# Mutational analysis of a nanobody against a Spo0A C-terminal domain-containing protein

Target, a sporulation initiation factor Spo0A C-terminal domain-containing protein from a Clostridiales bacterium: MNEKELFHMRKIIKLTLIKIGIRCDLIGFVYLCYAVELVILDPELSFHLCKELYVKIGEKFNVAKTSSIERSIRHAIDIAQVEKNFLILNEMFGSLLYSINDKPTSGELIRLVAEYYRLGLYKEQLKIN

Starting binder, a 126-residue nanobody (VHH): QVQLVESGGGLVQAGGSLRLSCAASGRISSNARMGWFRQAQGKEREFVATIFVSTGREYYTNSVKGRFTISRDDATNTVYLQMNSLKPEDTAIYYCAAIVFKRDRETGEYILIVYWGQGTQVTVSS

A model of the two together, with the target as the first chain:
């Protein structure tokens, strides 16, 4: 993947997380952006959060404890739930599974955003007739 | 398991029309979308059109909007792509997909499962 493609991918990840309601001024947003990028490039990482994915995030951002990364991501998700619910995920993925009180786990959110990008679903335009 | 079988591909002149069909065997939950993706030689697979099983909402990539129409027959569990005003750049292998959003019982997490058809070639000559 060349630099233009990486820049485009990173932009789409940011816009997708903002659309979902993750505040871009939180450190958890930064961790989520990088986590999604890593999982798009290597899907196996999404099955090994604590042992592999968060270790790589810690290396990138000089964070010694992976538990701090998880807490920051959980905090960003918790704030998004309070300020906005996650019902937008139903619309994004064609589902009725999320109720107003549901929120994703950290791994769930990372995997869903990675799949949204991989499938090109960010390119969808609603029919206007 | 869901199996998808596409049909209706072929050779057509520019400006012509084709109708692709995709029959699903097995159950498709209401928490799913079905649709069409395409892959031109030397390019990545790209989104073309989807339809939500639960709501019937239709979504299109910009380059096909107004020319292609996706539809679904609930009774036969079949999805169609009506392709009009075809252009040489529409030449690709067209894949049917079912994107199922479900709860993983072991983790309690929501996951996406994507079922792909085998693909059908569409060739548009100038």

The site combines helical residues, including the target's F93, E108, L112 and L119, with loops at G94–Y98 and E124–K127. In the starting complex, the nanobody's CDR1 meets the first loop, CDR2 and adjoining framework follow the second, and CDR3 covers a largely hydrophobic surface around the target's F93 and L97. Numbering is sequential along each chain and follows no antibody scheme.

All structures are computed, so every effect on binding is a prediction and not a measurement. Each candidate is built from and compared with the reference, the best design up to that point.

## 1. E58Y

Under E58Y, the interface with the target is predicted to become weaker. The binder's E58, in CDR2, holds the target's K127 through a salt bridge, packing and a hydrogen bond between backbones. Tyrosine keeps no stable contact, although the binder's N31 gains packing on the target's S95. A neutral ring probably cannot replace an acid opposite this lysine.

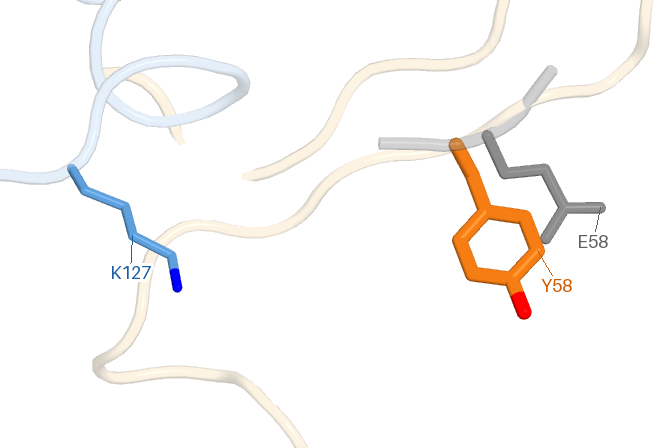
E58Y beside the target's K127, with the old side chain in gray, the new one in orange and target residues in blue. The close-ups each come from a single predicted structure, whose polar contacts are dashed; the description keeps to bonds found in a majority of the models.

## 2. E109M

With E109M, predicted binding goes down. In CDR3, E109 hydrogen-bonds to the target's T105 and forms a salt bridge with its R111. Methionine packs against the target's G107, E108 and R111 but supplies neither polar interaction, and the binder's N31 loses its packing on L97. Nonpolar contact appears to be poor compensation on this charged patch.

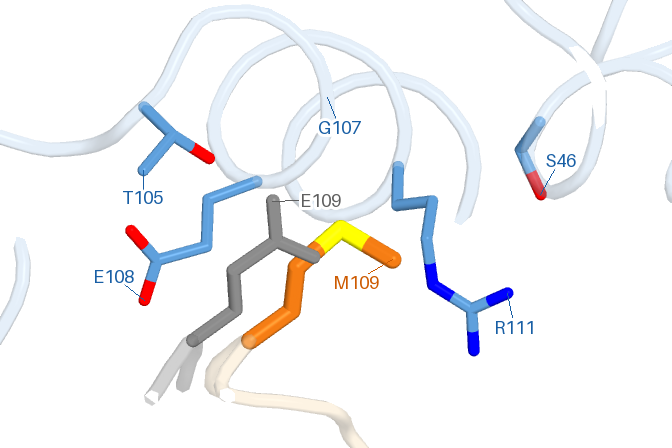
E109M with target residues T105, G107, E108 and R111.

## 3. L112F

After L112F, modelled binding to the target is reduced. The binder's L112, in CDR3, rests on the target's F93, and phenylalanine extends that contact to E115 and L119. The binder's N62 also reaches the target's Q125, but its F101 loses contact with Y98. The larger ring may disturb neighbouring CDR3 packing, offsetting the extra surface it covers.

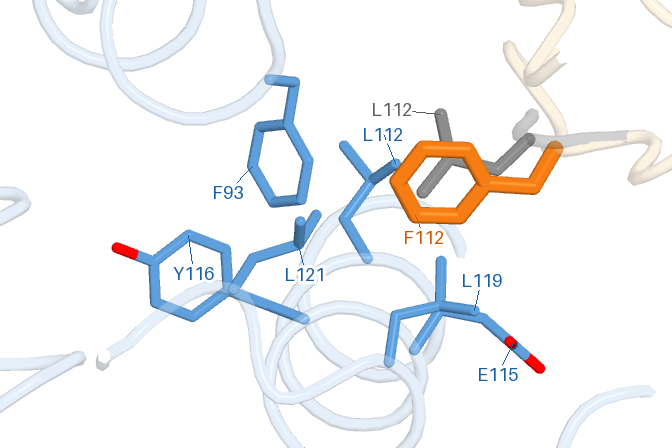
L112F in the binder, with target residues including F93, L112, E115 and L119.

## 4. F52T

The F52T variant's affinity is estimated to be close to that of the reference, which is retained. Threonine at this CDR2 position packs on the target's G94, as phenylalanine does, suggesting that the ring is dispensable. The backbone of the binder's N31 gains a hydrogen bond to S95. The binder gives up T50's hydrogen bond to the target's E124, along with packing on L97 by N31 and on Y98 by F101, at no evident net cost.

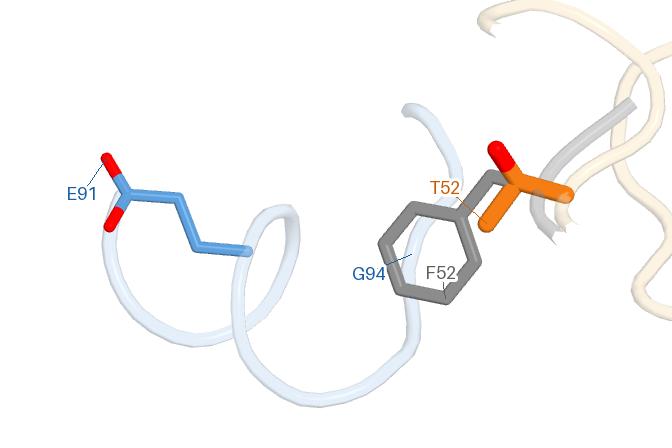
F52T with target residues E91 and G94.

## 5. T50I + F52Y

For T50I + F52Y, predicted affinity is sharply lowered relative to the reference. In CDR2, T50 hydrogen-bonds to the target's E124 and F52 lies against its G94. Isoleucine removes a hydroxyl and adds bulk, while tyrosine lengthens an already large side chain. The candidate yields no reliable bound pose, so its contacts cannot be read, and neither mutation can be blamed individually.

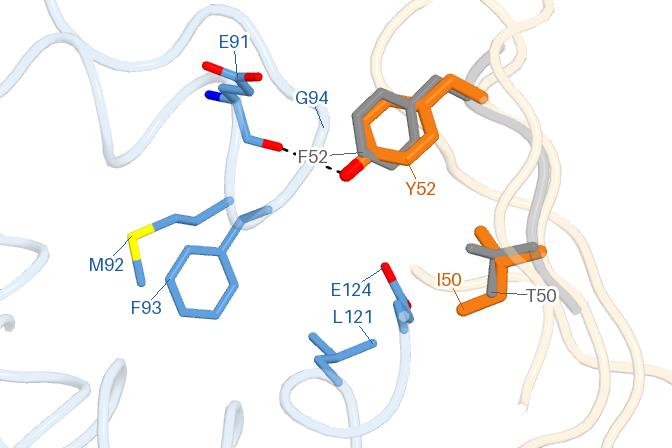
T50I + F52Y with target residues including E91, G94, L121 and E124.

## 6. E58W

E58W, compared with the reference, is predicted to reduce affinity greatly. Tryptophan keeps none of glutamate's interactions with the target's K127. The losses also spread: the binder's R33 no longer bonds to the target's M92 backbone, F47 leaves K123, and N31 leaves L97. Both aromatic replacements at position 58 thus forfeit the charge pair, and the bulkier one seems to unsettle more of the interface.

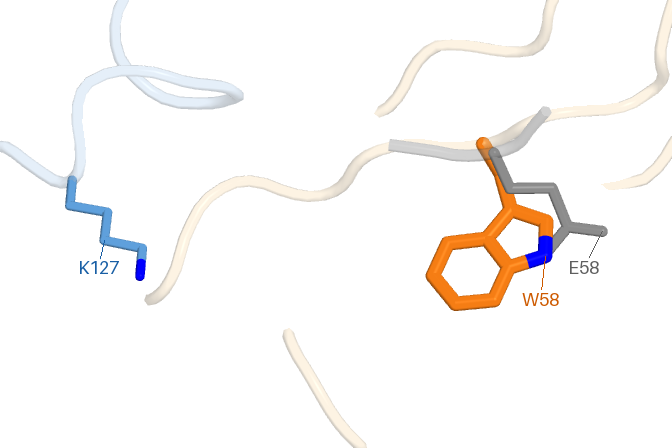
E58W beside the target's K127.

## 7. T50Y

Under T50Y, the interface is expected to become much weaker. Tyrosine replaces the small residue that hydrogen-bonds to the target's E124, and no bound arrangement can be assigned with confidence. That bond disappears in candidate 4 without a net penalty, so crowding is the more plausible cause. The same reading fits candidate 5, which also enlarges position 50.

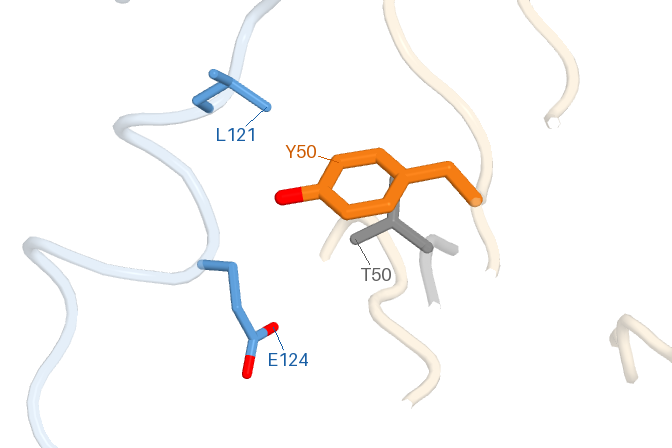
T50Y with target residues L121 and E124.

## 8. N31F + R103V

With N31F + R103V, predicted binding drops steeply. The binder's N31, in CDR1, hydrogen-bonds to the target's L96 backbone and packs on L97, whereas R103, in CDR3, only grazes L97. Phenylalanine cannot make that hydrogen bond, and valine removes a charge and could alter the CDR3 conformation. The modelled pose is too uncertain to interpret, and the two effects are not separated.

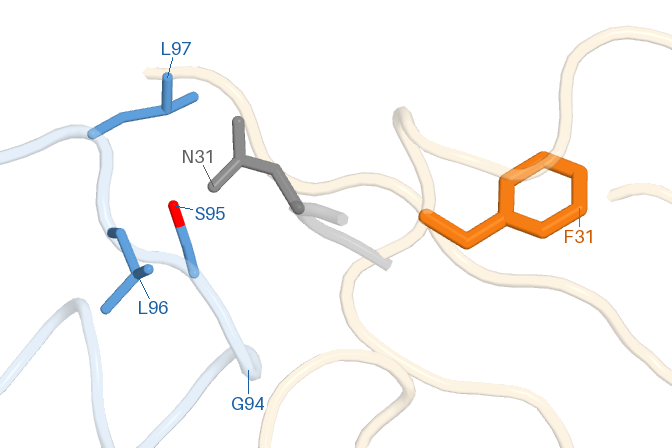
N31F, laid onto the reference pose, with target residues G94, S95, L96 and L97.

## 9. N31D + F52L

After N31D + F52L, computed binding to the target is reduced. Leucine at position 52 preserves packing on the target's G94. Aspartate at position 31 touches S95 but loses asparagine's contacts with L96 and L97, and the binder's Y110 loses its hydrogen bonds to the target's L97 and E108. Aspartate lacks the amide's hydrogen-bond donor, which could explain the change, but neither mutation is tested alone.

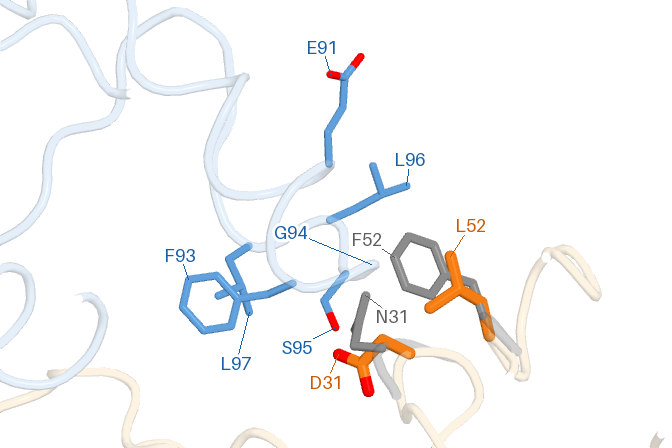
N31D + F52L with target residues including G94, S95, L96 and L97.

## 10. R33H

The R33H variant's affinity is estimated to be similar to that of the reference, which stays in place. In CDR1, R33 hydrogen-bonds to the target's M92 backbone, packs on L121 and forms a salt bridge with E124. Histidine instead bonds to the backbone of F93 and G94. The pose shifts, and the binder's F47 exchanges the target's K123 and E124 for L121 and L126. The new contacts apparently balance the lost ones.

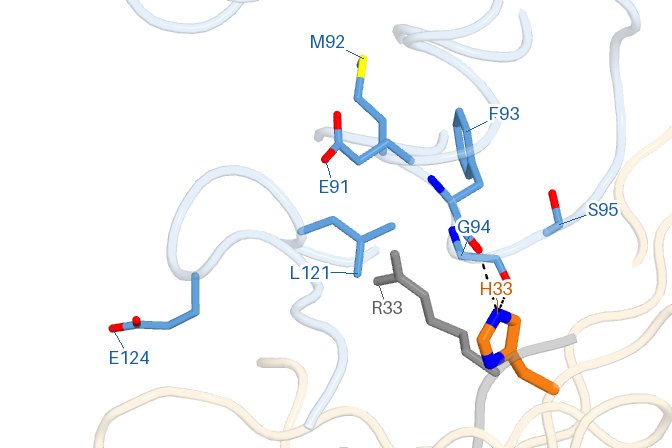
R33H with target residues including M92, F93, G94 and E124.

## 11. Y110K + L112I

For Y110K + L112I, predicted affinity is raised, and the pair is carried into a new reference. In CDR3, lysine retains tyrosine's packing on the target's L97, Y98 and E108 and its backbone hydrogen bond to E108, but loses the bond to the L97 backbone. Isoleucine keeps the contact with the target's F93 and adds the target's L112 and E115. Elsewhere, the binder's N31 moves its packing from L97 to S95, and E109 stops packing on T105.

The branched isoleucine may fit the helical surface better, and lysine may benefit from the nearby acidic E108, although no salt bridge is seen here. The gain can be assigned only to the pair.

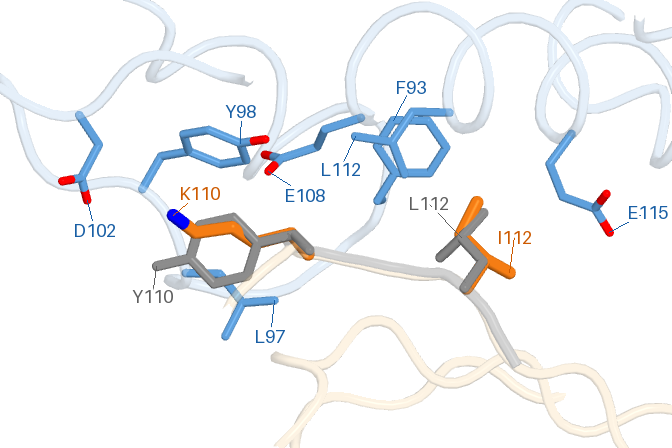
Y110K + L112I with target residues including F93, L97, Y98, E108, L112 and E115.

## 12. K102W

K102W, compared with the reference, is predicted to reduce affinity. The binder's K102, in CDR3, only brushes the target's L97, and tryptophan finds no lasting partner. The binder's K110 gains a salt bridge with E108 and N31 trades packing on S95 for a hydrogen bond, while T50 loses its bond to E124 and F101 leaves Y98. These mixed changes do not clearly explain the result.

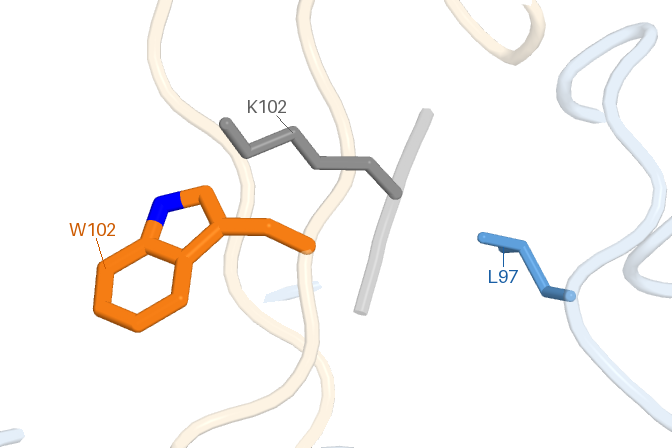
K102W beside the target's L97.

## 13. F52V + I112L

Under F52V + I112L, the interface is predicted to be about as strong as before, and neither mutation is adopted. Valine still packs on the target's G94. The restored leucine contacts the target's F93 and E115, and reaches L119 in place of the target's L112. The binder's K110 gains a bond to the L97 backbone and E109 packs on T105 again, while F47 leaves K123 and F101 leaves Y98. Either aliphatic residue seems acceptable at binder position 112, although the mutations could offset each other.

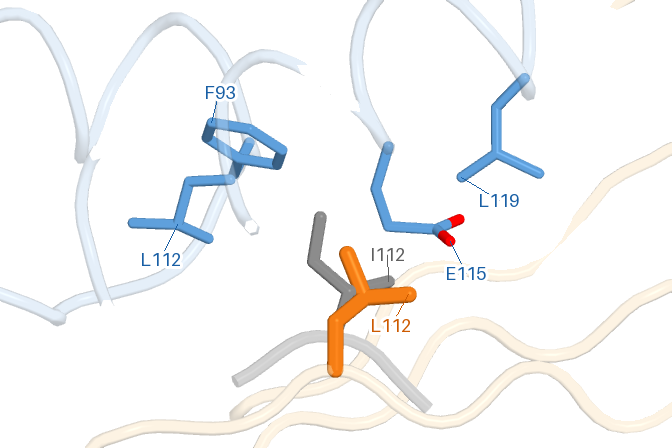
I112L in the binder, with target residues F93, L112, E115 and L119.

## 14. R33V

With R33V, predicted binding goes down. Valine makes only glancing contact with the target's F93 and G94, losing arginine's bond to M92 and salt bridge with E124. The pose shifts, breaking the binder's hydrogen bonds from T50 to E124 and from E58 to K127, despite new ones from N31 to S95 and K110 to L97. Since histidine is tolerated, position 33 appears to need a side chain that can hydrogen-bond to the target backbone more than it needs the salt bridge.

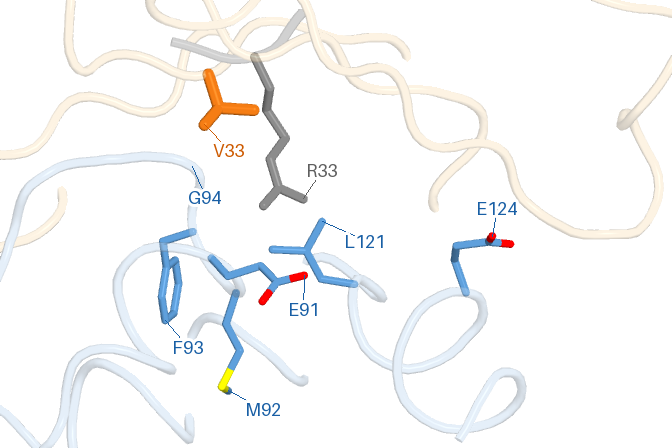
R33V with target residues including M92, F93, G94 and E124.

## 15. F101L

After F101L, modelled binding to the target is improved, and this candidate becomes the reference. In CDR3, F101 packs on the target's F93, S95, L97, Y98 and L112, whereas leucine touches only S95 and L97. The gains lie in CDR1: the binder's N31 hydrogen-bonds to the L96 backbone and packs on L97, and A32 forms a backbone-to-backbone bond with G94. The smaller side chain probably lets CDR1 settle against this target loop.

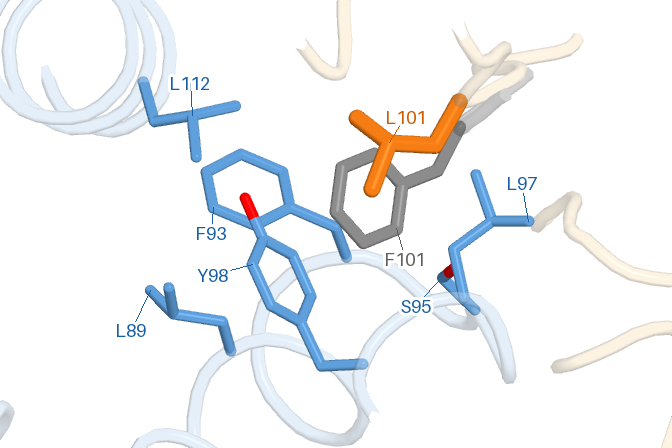
F101L with target residues including F93, S95, L97, Y98 and L112.

## 16. F52N

The F52N variant's affinity is estimated to be higher than that of the reference, and the mutation is kept. At this stage F52 packs on the target's E91 and G94. Asparagine preserves the G94 contact and hydrogen-bonds to both the backbone and side chain of E91. New packing forms between the binder's R33, S54 and Y59 and the target's G94, L96 and E91, respectively, while F47 leaves K123 and K65 leaves Q125.

The amide seems to satisfy polar groups that a phenyl ring can only cover. Threonine, though polar, shows no such bonds in candidate 4, perhaps because it is shorter or because that reference differs.

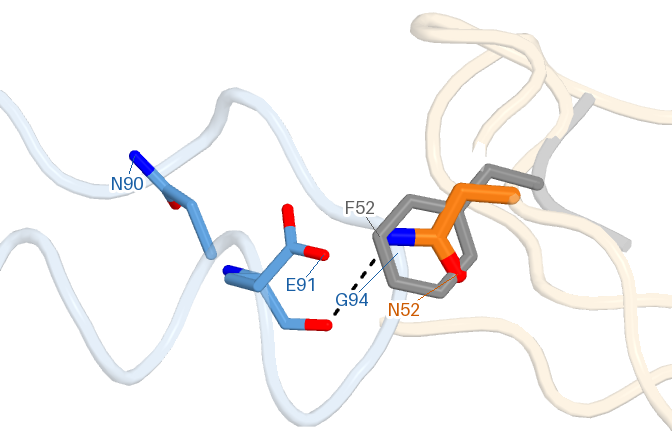
F52N with target residues N90, E91 and G94.

## 17. R57K

For R57K, predicted affinity is neither raised nor lowered, and the reference keeps arginine. Both residues at this CDR2 position form a salt bridge with the target's E91 and pack on L126. With lysine, packing on E91 is lost both here and at the binder's Y59. The conserved positive charge probably matters more than the shape of the group carrying it.

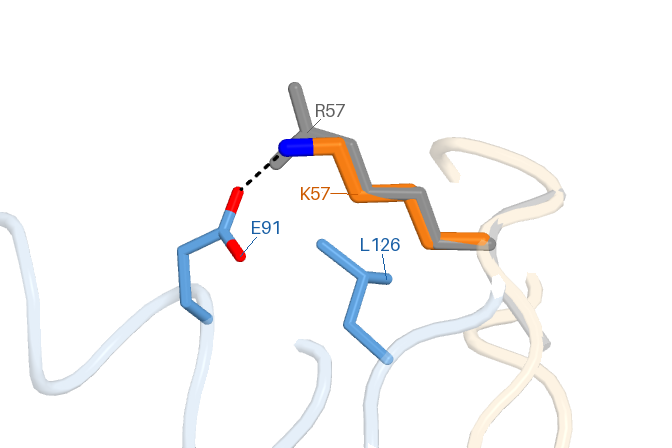
R57K with target residues E91 and L126.

## 18. K110Q + I112N

K110Q + I112N, compared with the reference, is predicted to reduce affinity severely. Glutamine removes the positive charge beside the target's E108, and asparagine puts a polar amide where isoleucine packs on the target's F93 and L112. No dependable pose emerges. Burying an amide on this hydrophobic surface is plausibly costly, but the mutations are not tested separately.

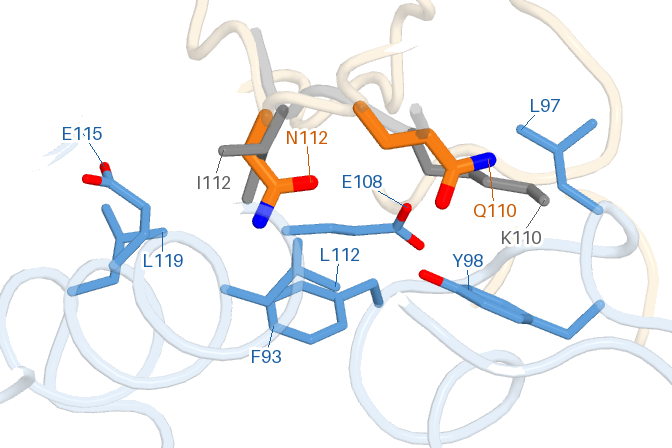
K110Q + I112N, laid onto the reference pose, with target residues including F93, L97, Y98, E108 and L112.

## Final design and requirements of the site

The best design overall is candidate 16, which carries F52N + F101L + Y110K + L112I. Its predicted binding is far better than that of the starting nanobody, and its interface is modelled with confidence.

Final sequence: QVQLVESGGGLVQAGGSLRLSCAASGRISSNARMGWFRQAQGKEREFVATINVSTGREYYTNSVKGRFTISRDDATNTVYLQMNSLKPEDTAIYYCAAIVLKRDRETGEKIIIVYWGQGTQVTVSS

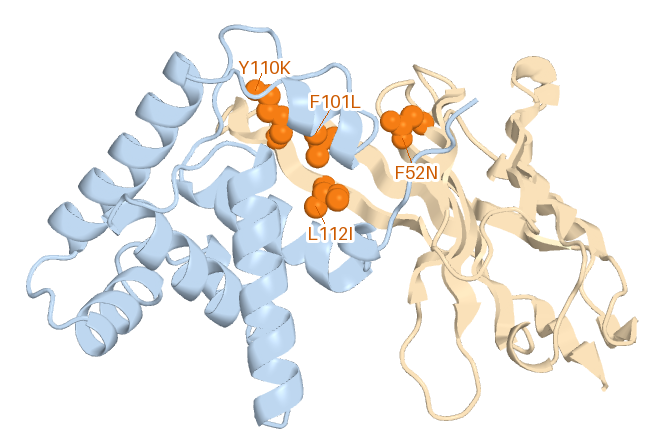
The final complex, with the target in pale blue, the binder in pale orange and side chains that differ from the start as orange spheres.

The predictions favor polar binder residues along the target's E91–L97 stretch: asparagine at 31, a hydrogen-bonding arginine or histidine at 33, and asparagine at 52. Leucine is preferred to phenylalanine at 101, apparently because it leaves room for CDR1. They also favor complementary charges, with E58 facing the target's K127, E109 facing its R111, and arginine or lysine at 57 facing its E91.

On the hydrophobic surface, the models favor isoleucine or leucine at binder position 112 against the target's F93, accompanied by lysine at 110. The binder's F37, I99, V114 and W116 pack on the target's L119 in both the starting and final designs, though none is mutated.

The predictions disfavor enlarging binder position 50, placing aromatic residues at 58, 102 or 112, and substituting nonpolar side chains at 33 or 109. The paired mutations also argue for caution with phenylalanine or aspartate at 31 and a polar residue at 112. Overall, this site is predicted to reward matched charges and hydrogen bonds to its backbone more than added bulk.